Swapping side chains in a minibinder for a Burkholderiaceae attachment protein

The surface covered by this binder spans a helix, the loop that follows it and neighbouring strands, where hydrophobic side chains lie among charged ones. It belongs to a Burkholderiaceae protein annotated as required for attachment to host cells, and the sequence used here may be just one domain of it.

Target sequence: MVEVTWLVVADGGRARVFRMPGLTLDLQEVEVLVNDEYTGTVLTEKDREKFAKRVATYLDEGRLHQLYNRLRLAMESKFLGMVRSNLSEEARRMIFEQISEDLLPLSTQEIQARLRK

Starting minibinder, 90 residues: VNVDELDWELLLNGTLRQTRRALRRFHERNGIDVAEMAWQVKLRMFKVVRADRAAGEKVTDKHIERVVRNRNAAFESIARDAEAKARRNQ

The predicted pose of the binder on its target:
């Protein structure tokens, strides 16, 4: 099976999902998920938990469609825990790296440079 | 229950032999990565299914037929575009 990695960069308001095509580390954006409550109010913890579940559901569906077999997650540790707790066992087993940092302020190119190591 | 999971495996793999044969011929003529083309088709199908689910579509024989048609059309479209590009570069 060809190795396909998805990178998820997220916080409680937004999640950017990328494919890392392997040879070049060029990130290809697959999807952007936006928390419906983000547009005009301070996000509550309940709003963040709902969004974490929505992110986890997206990742579970992507696994079922065989769109990745490895996951890299980059998000603040509390939100990361919420996402992990809502993932299926199968998707959790695909996580090979967790970066407990909010990388959303970075451009795509800055994220690529950060992950070259 | 894993009925939905079985349906997805069936949809993704059920016609892949015919599609792999066509993609292999295309790769031999144009040098395009068969695995990349297959991934792009899977992504397109993923988005179609998510949109159908959000619209409340039920899993029926018609829905399955539509999904299979979209997959086959996506393979043909990607192959056609890559072939045209290869001809321009000659």
């Amino acid at each position: 099976m060809v190795e396909v990695t998805w990178l998820v960069v997220a916080d409680g308001g937004r999640a950017r999902v990328f494919r890392m095509p392997g040879l070049t580390l060029d990130l290809q954006e697959v999807e952007v998920l936006v928390n419906d409550e983000y547009t005009g109010t301070v996000l509550t913890e309940k709003d963040r938990e709902k969004f974490a579940k929505r992110v986890a559901t997206y990742l579970d569906e992507g696994r079922l469609h065989q769109l990745y077999n490895r996951l890299r997650l980059a998000m603040e540790s509390k939100f990361l825990g919420m996402v992990r707790s809502n993932l299926s066992e199968e998707a959790r087993r695909m996580i090979f790296e967790q970066i407990s940092e909010d990388l959303l302020p970075l451009s795509t190119q800055e994220i690529q440079a950060r992950l070259r190591k | 229950v894993n009925v939905d999971e079985l349906d997805w495996e069936l949809l993704l793999n059920g016609t892949l032999r015919q599609t792999r044969r066509a993609l292999r011929r295309f790769h031999e003529r144009n040098g395009i990565d068969v695995a990349e083309m297959a991934w792009q088709v899977k992504l397109r199908m993923f988005k179609v299914v998510r949109a159908d689910r959000a619209a409340g579509e039920k899993v029926t024989d018609k829905h399955i037929e539509r999904v299979v048609r979209n997959r086959n059309a996506a393979f043909e479209s990607i192959a056609r575009d890559a072939e045209a590009k290869a001809r321009r570069n000659q």

Every structure and change in binding described here comes from a computer model judging predicted interfaces, and none is measured.

At the start, the binder relies mostly on its third helix. Its Trp39 lies against the target's strands, its Phe46 sits against the target's helix and loop, and salt bridges flank the pair. Each candidate is made from the best design so far, the incumbent, and compared with it. Swaps always refer to the binder.

The first candidate combines p.Glu5Asp and p.Arg50Lys. Glu5, in a loop, has no lasting target contact, while Arg50 rests against target Tyr58 and forms a salt bridge with target Glu61. The pair ranks far worse, and the model cannot place the binder reliably. Both swaps preserve charge, so arginine's reach and flat guanidinium group may matter, although the loop swap could contribute.

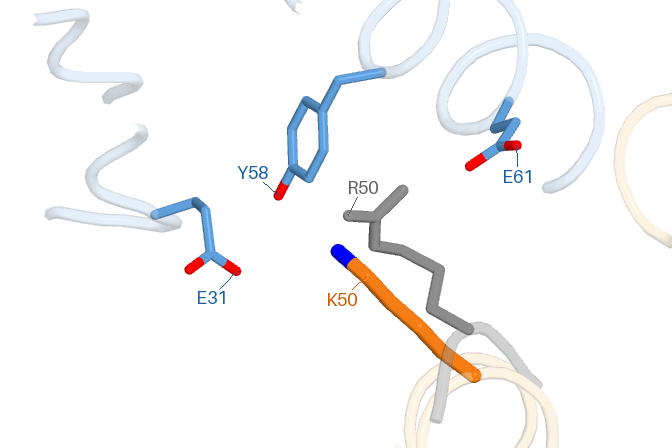
The p.Arg50Lys swap is overlaid on the earlier pose, with the old side chain gray, the new one orange and target Glu31, Tyr58 and Glu61 blue. The close-ups each come from a single predicted structure, whose polar contacts are dashed; the discussion ignores those that don't recur across predictions.

Next come p.Trp39Gln and p.Met45Gln, both in the third helix. Trp39 covers target Val4, Arg19, Val30 and Leu67 and hydrogen-bonds to that leucine's backbone, whereas Met45 makes no persistent contact. The predicted effect is negative, and no dependable pose emerges. Glutamine probably cannot replace the broad ring, but neither swap is tested alone.

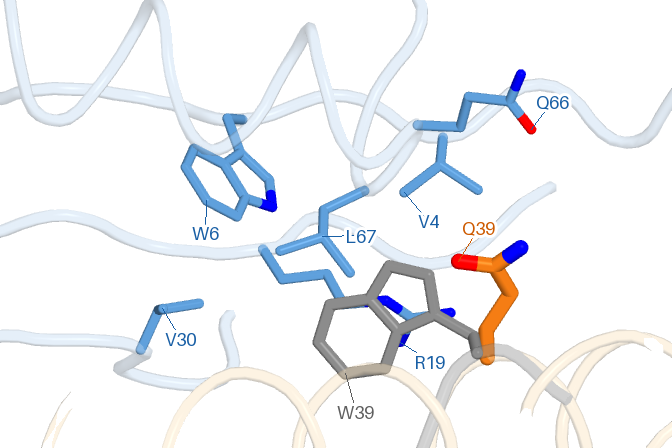
The p.Trp39Gln swap is shown near target Val4, Arg19, Val30 and Leu67.

Another candidate replaces the same tryptophan through p.Trp39Asp and adds p.Leu43Trp, a turn away, where leucine touches target Leu67. It is greatly inferior by the score, with no trustworthy binding arrangement. A short acid may suit the largely hydrophobic patch poorly, and the bulky newcomer may crowd it.

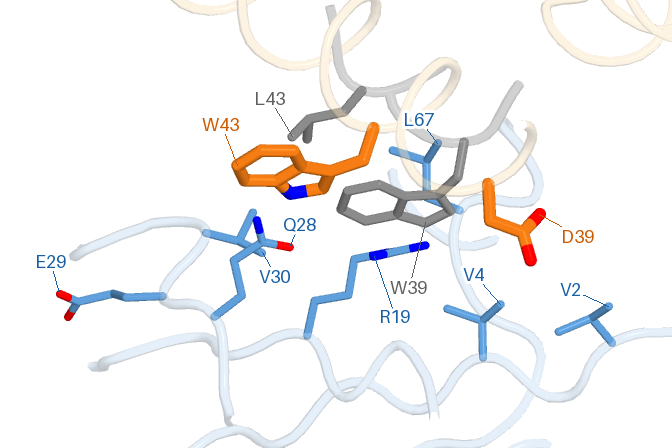
The swaps p.Trp39Asp and p.Leu43Trp appear with target Val4, Arg19, Val30 and Leu67.

Farther along the helix, p.Lys47Leu changes a residue that only grazes target Val30 and Glu31, and p.Arg53Trp changes a salt-bridge partner of target Glu61. Together they are predicted to be very damaging. The binder's position becomes uncertain, perhaps because two positive charges disappear near the target's acidic residues.

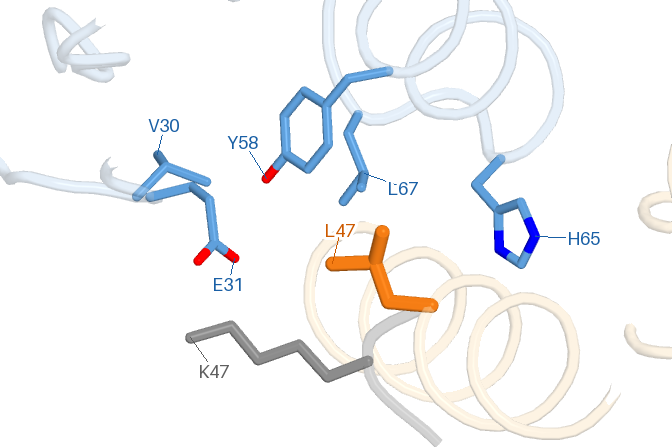
Overlaid on the earlier pose, p.Lys47Leu appears with target Val30, Glu31 and Tyr58.

The following candidate joins p.Leu12Lys, in the first helix where leucine touches target His65, with p.Trp39Tyr, at the ring lying over the target's strands. It ranks far better and becomes the incumbent, carrying both swaps forward. Lys12 has no stable contact, Tyr39 leans on target Arg19, and the binder shifts. Its Phe46 now reaches target Trp6, and Asp61 and Ile64 of its fourth helix meet target Leu64. Meanwhile, binder Glu36 loses its salt bridge to target Arg19, and binder Lys42 its hydrogen bond to the backbone of target Gln66. The gain plausibly comes from this new seating, which either swap or both could cause.

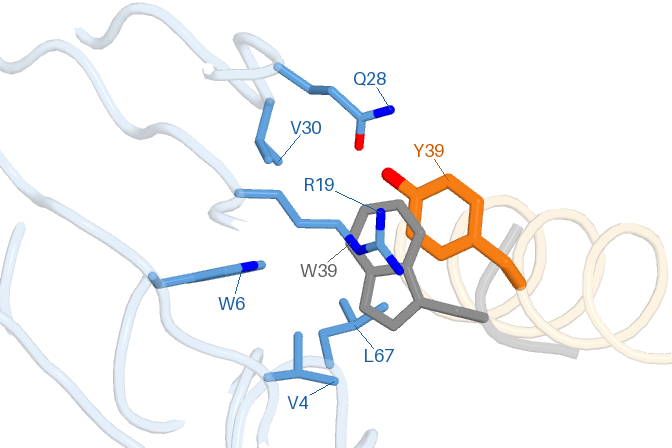
The p.Trp39Tyr swap is drawn beside target Val4, Trp6, Arg19 and Leu67.

On this background, p.Phe46Gln accompanies p.Asn72Thr. Phe46 nestles among target Trp6, Tyr58, Glu61, Gly62, His65 and Leu67, while Asn72, in the fourth helix, hydrogen-bonds to target Gln66. The combination is expected to hurt badly, and the model settles on no reliable pose. Putting a polar amide in place of a well-surrounded ring is a likely cause, though the asparagine may matter too.

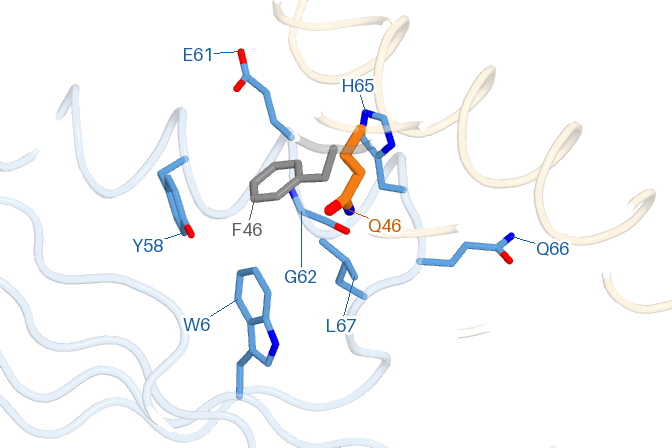
Laid onto the earlier pose, p.Phe46Gln is shown among target Trp6, Tyr58, His65 and Leu67.

A single swap, p.Phe46Val, puts a small hydrophobic side chain into that same site. Its predicted effect is strongly negative. Valine keeps the other neighbours but misses target Trp6 and Gly62, and binder Val49, Asp61 and Val68 also lose contacts. Hydrophobicity alone seems insufficient without the ring's size and shape. Elsewhere, a set of strand contacts forms without making up the loss: binder Glu36 pairs with target Arg19, and binder Tyr39 touches target Val4 and hydrogen-bonds to target Trp6.

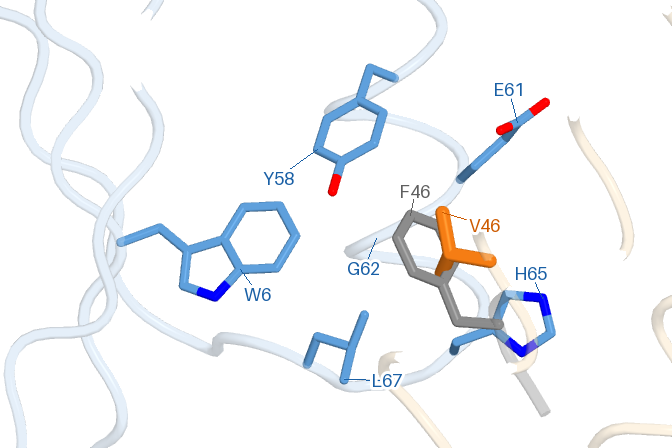
Target Trp6, Tyr58, Gly62 and Leu67 are drawn around p.Phe46Val.

The next pair is p.Met45His, at a residue now brushing target His65, and p.Asp61Ile, at one resting on target Leu64. The candidate ranks about level with the incumbent, which stays. His45 lies against target His65 and hydrogen-bonds to it, Ile61 keeps its predecessor's contact, and the strand contacts appear. Losses may offset these gains, since binder Phe46 leaves target Trp6 and binder Val68 and Arg71 lose contacts with target His65.

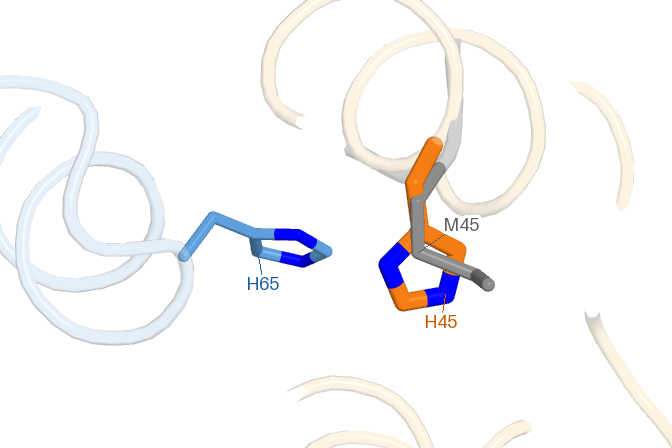
The p.Met45His swap is shown beside target His65.

Then p.Asp61Ile, again beside target Leu64, is paired with p.Asn72Arg, at the hydrogen-bond partner of target Gln66. This version is far inferior by the score. Neither new residue holds on to the target, and although the strand contacts form, binder Ile64 parts from target Leu64 and binder Val68 from target Gln66. The fourth helix appears to loosen. Suspicion falls on the arginine because the isoleucine was tolerated earlier, albeit with a different partner.

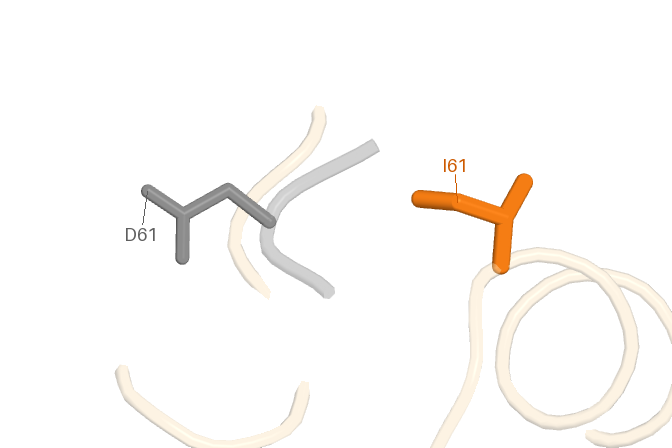
The p.Asp61Ile swap is shown with the old binder laid onto the new pose and no target residue near enough to draw.

Back in the third helix, p.Lys42Tyr alters a residue skimming target Gln66 and Leu67, while p.Arg53Glu reverses the charge paired with target Glu61. The result ranks much worse and lacks a credible pose. Repulsion between the glutamates is a reasonable guess, with tyrosine's bulk another possibility.

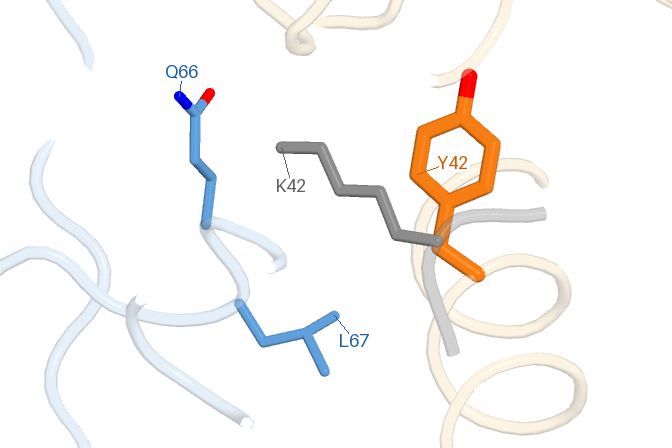
The p.Lys42Tyr swap appears with target Gln66 and Leu67.

With p.Leu43His, the change falls on a residue that only lightly touches target Val30 and Leu67 in the incumbent. It is predicted to be tolerated, with essentially no change, and is not kept. Histidine grazes target Leu67, and binder Arg71 gains a hydrogen bond to target Gln66. This position apparently accepts some polarity.

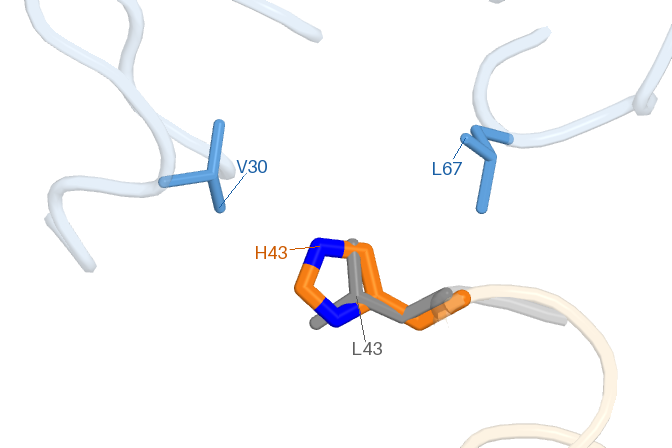
Target Val30 and Leu67 are shown next to p.Leu43His.

In the first helix, p.Trp8Phe shrinks an aromatic residue that has no sustained target contact. The candidate is superior by the score and becomes the incumbent. Phe8 also stays off the target, while binder Arg71 gains the hydrogen bond to target Gln66. That bond accompanied no improvement in the previous candidate, so the contacts do not explain this result.

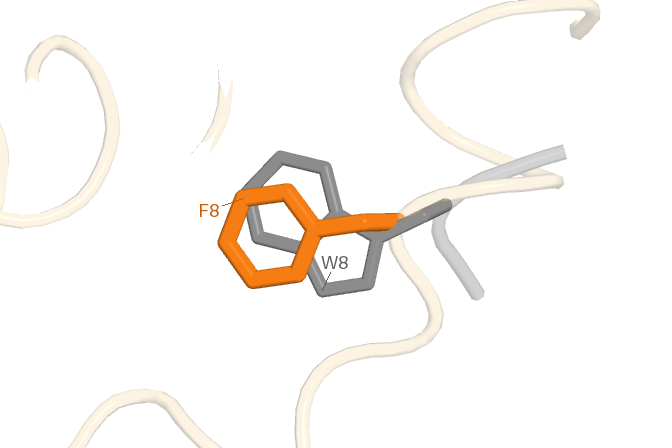
The p.Trp8Phe swap is shown with no target residue close enough to draw.

The swaps p.Lys42His and p.Ile64Val follow. In the present incumbent, Lys42 hydrogen-bonds to the backbone of target Gln66 and lies against target Leu67, while Ile64 touches target Leu64 and His65. The predicted effect is roughly neutral, and neither swap is retained. Val64 keeps both neighbours, but His42 only skims the target. Binder Val68 loses target His65, and binder Arg71 loses its hydrogen bonds. The strand contacts form and may compensate.

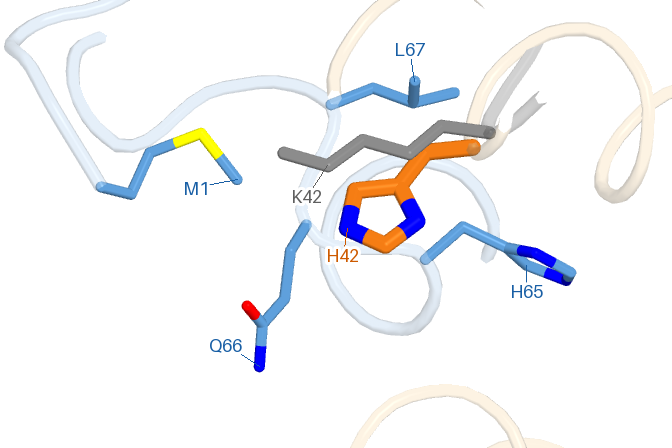
The p.Lys42His swap is drawn with target His65, Gln66 and Leu67.

Another candidate changes the same lysine by p.Lys42Gln and adds p.Arg71Glu, in the fourth helix, where arginine hydrogen-bonds to target Gln66 and the backbone of target His65. It is predicted to be highly damaging. Gln42 makes only glancing contact and Glu71 none that lasts, although the strand contacts appear. Similar contact losses were just tolerated, so the larger shift toward negative charge may be responsible.

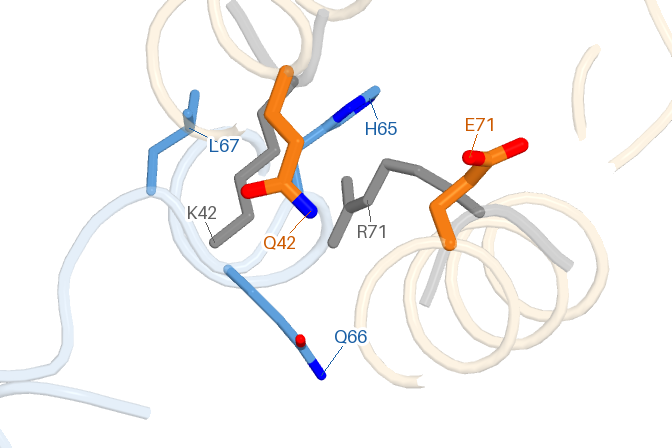
The swaps p.Lys42Gln and p.Arg71Glu appear near target His65, Gln66 and Leu67.

In the second helix, p.Arg29Ala trims a side chain with no regular target contact. The ranking is essentially unchanged, and the incumbent stands. Alanine makes no contact either, as expected for a position outside the interface.

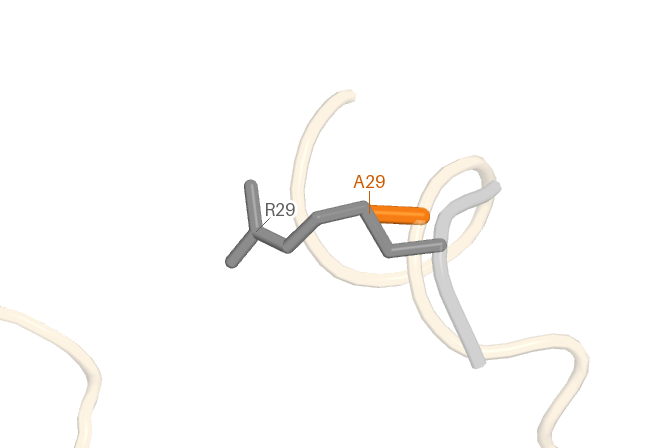
The p.Arg29Ala swap has no target residue within drawing range.

Two aromatic rings enter the third helix with p.Glu36Tyr and p.Leu43Phe. Glu36 currently has no steady partner, and Leu43 rests on target Leu67. This candidate ranks far below the incumbent. Tyr36 finds no partner, Phe43 keeps the leucine contact, and the binder shifts, separating its Lys42 from target Leu67 and breaking the bond from its Arg71 to target Gln66. Extra bulk at either position may disturb the fit.

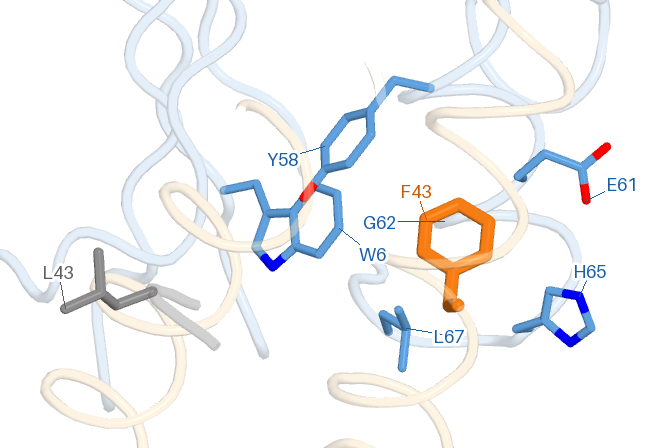
With the old binder laid onto the new pose, p.Leu43Phe is shown near target Trp6, Tyr58 and Leu67.

Next, p.Gly31Pro changes a loop residue without lasting target contact, and p.Arg71Met replaces the arginine bonded to target His65 and Gln66. The pair is predicted to be advantageous, and both swaps pass into a new incumbent. Neither new residue engages the target steadily, but the strand contacts form. Proline may stiffen the loop, and methionine avoids the negative charge tried earlier, yet their effects cannot be separated. The arginine's hydrogen bonds seem dispensable here.

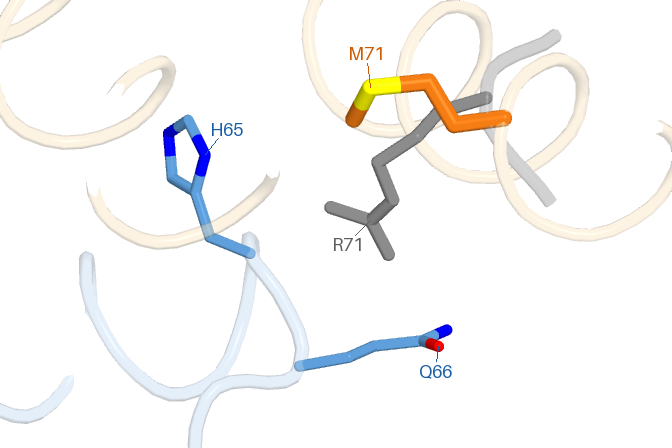
The p.Arg71Met swap is shown with target His65 and Gln66.

The swap p.Tyr39His changes a ring that now lies against target Val4, Arg19 and Leu67 and hydrogen-bonds to target Trp6. It is expected to hurt severely, and the incumbent is kept. No reliable pose remains, possibly because the smaller, more polar ring cannot match tyrosine's coverage or the reach of its hydroxyl.

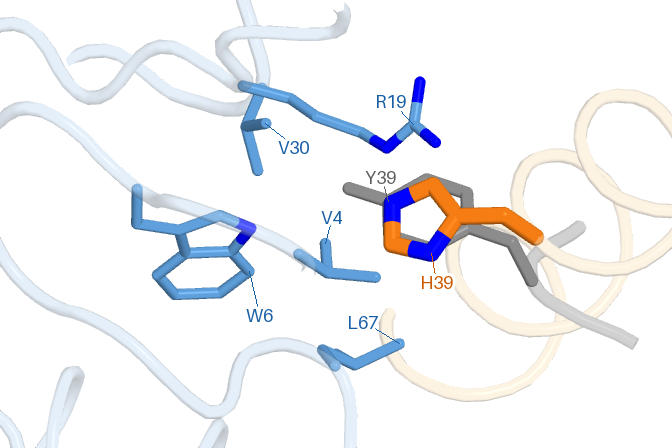
The p.Tyr39His swap appears among target Val4, Trp6, Arg19 and Leu67.

The best design overall carries p.Trp8Phe, p.Leu12Lys, p.Gly31Pro, p.Trp39Tyr and p.Arg71Met. It ranks far better than the start, and its interface is predicted with confidence.

Final sequence: VNVDELDFELLKNGTLRQTRRALRRFHERNPIDVAEMAYQVKLRMFKVVRADRAAGEKVTDKHIERVVRNMNAAFESIARDAEAKARRNQ

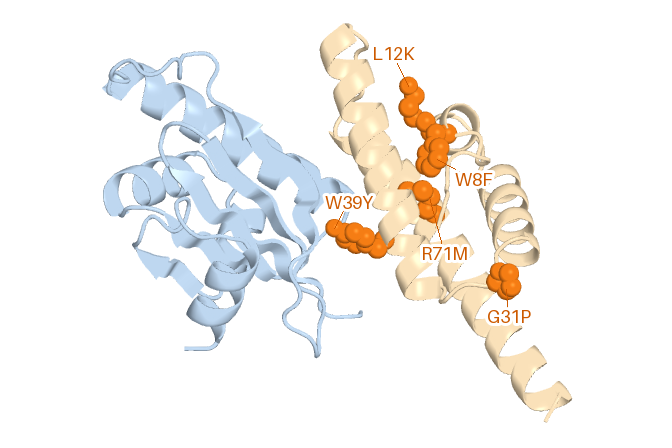
The whole final complex shows the target in pale blue and the binder in pale orange, with side chains that differ from the start as orange spheres.

Against this target, the predictions favor two aromatic anchors on the binder's third helix: phenylalanine at 46, set among target Trp6, Tyr58, Gly62, His65 and Leu67, and tyrosine at 39, over target Val4 and Arg19. They also favor keeping binder Arg50 and Arg53 opposite target Glu61, although that evidence comes from paired swaps. In the fourth helix, the preferred arrangement places aliphatic side chains at binder positions 64 and 68 along target Leu64 to Gln66, with binder Asn72 supplying a hydrogen bond. Binder position 43 accepts leucine or histidine.

The predictions disfavor smaller or more polar replacements for Phe46 and Tyr39, along with combinations that put an acid at binder position 53 or 71 or a large ring at 43. Extra contacts alone are a poor guide, since the salt bridge to target Arg19 and hydrogen bond to target Trp6 appear in better, level and worse candidates alike. The favored binder keeps both anchors seated and its fourth helix against the target.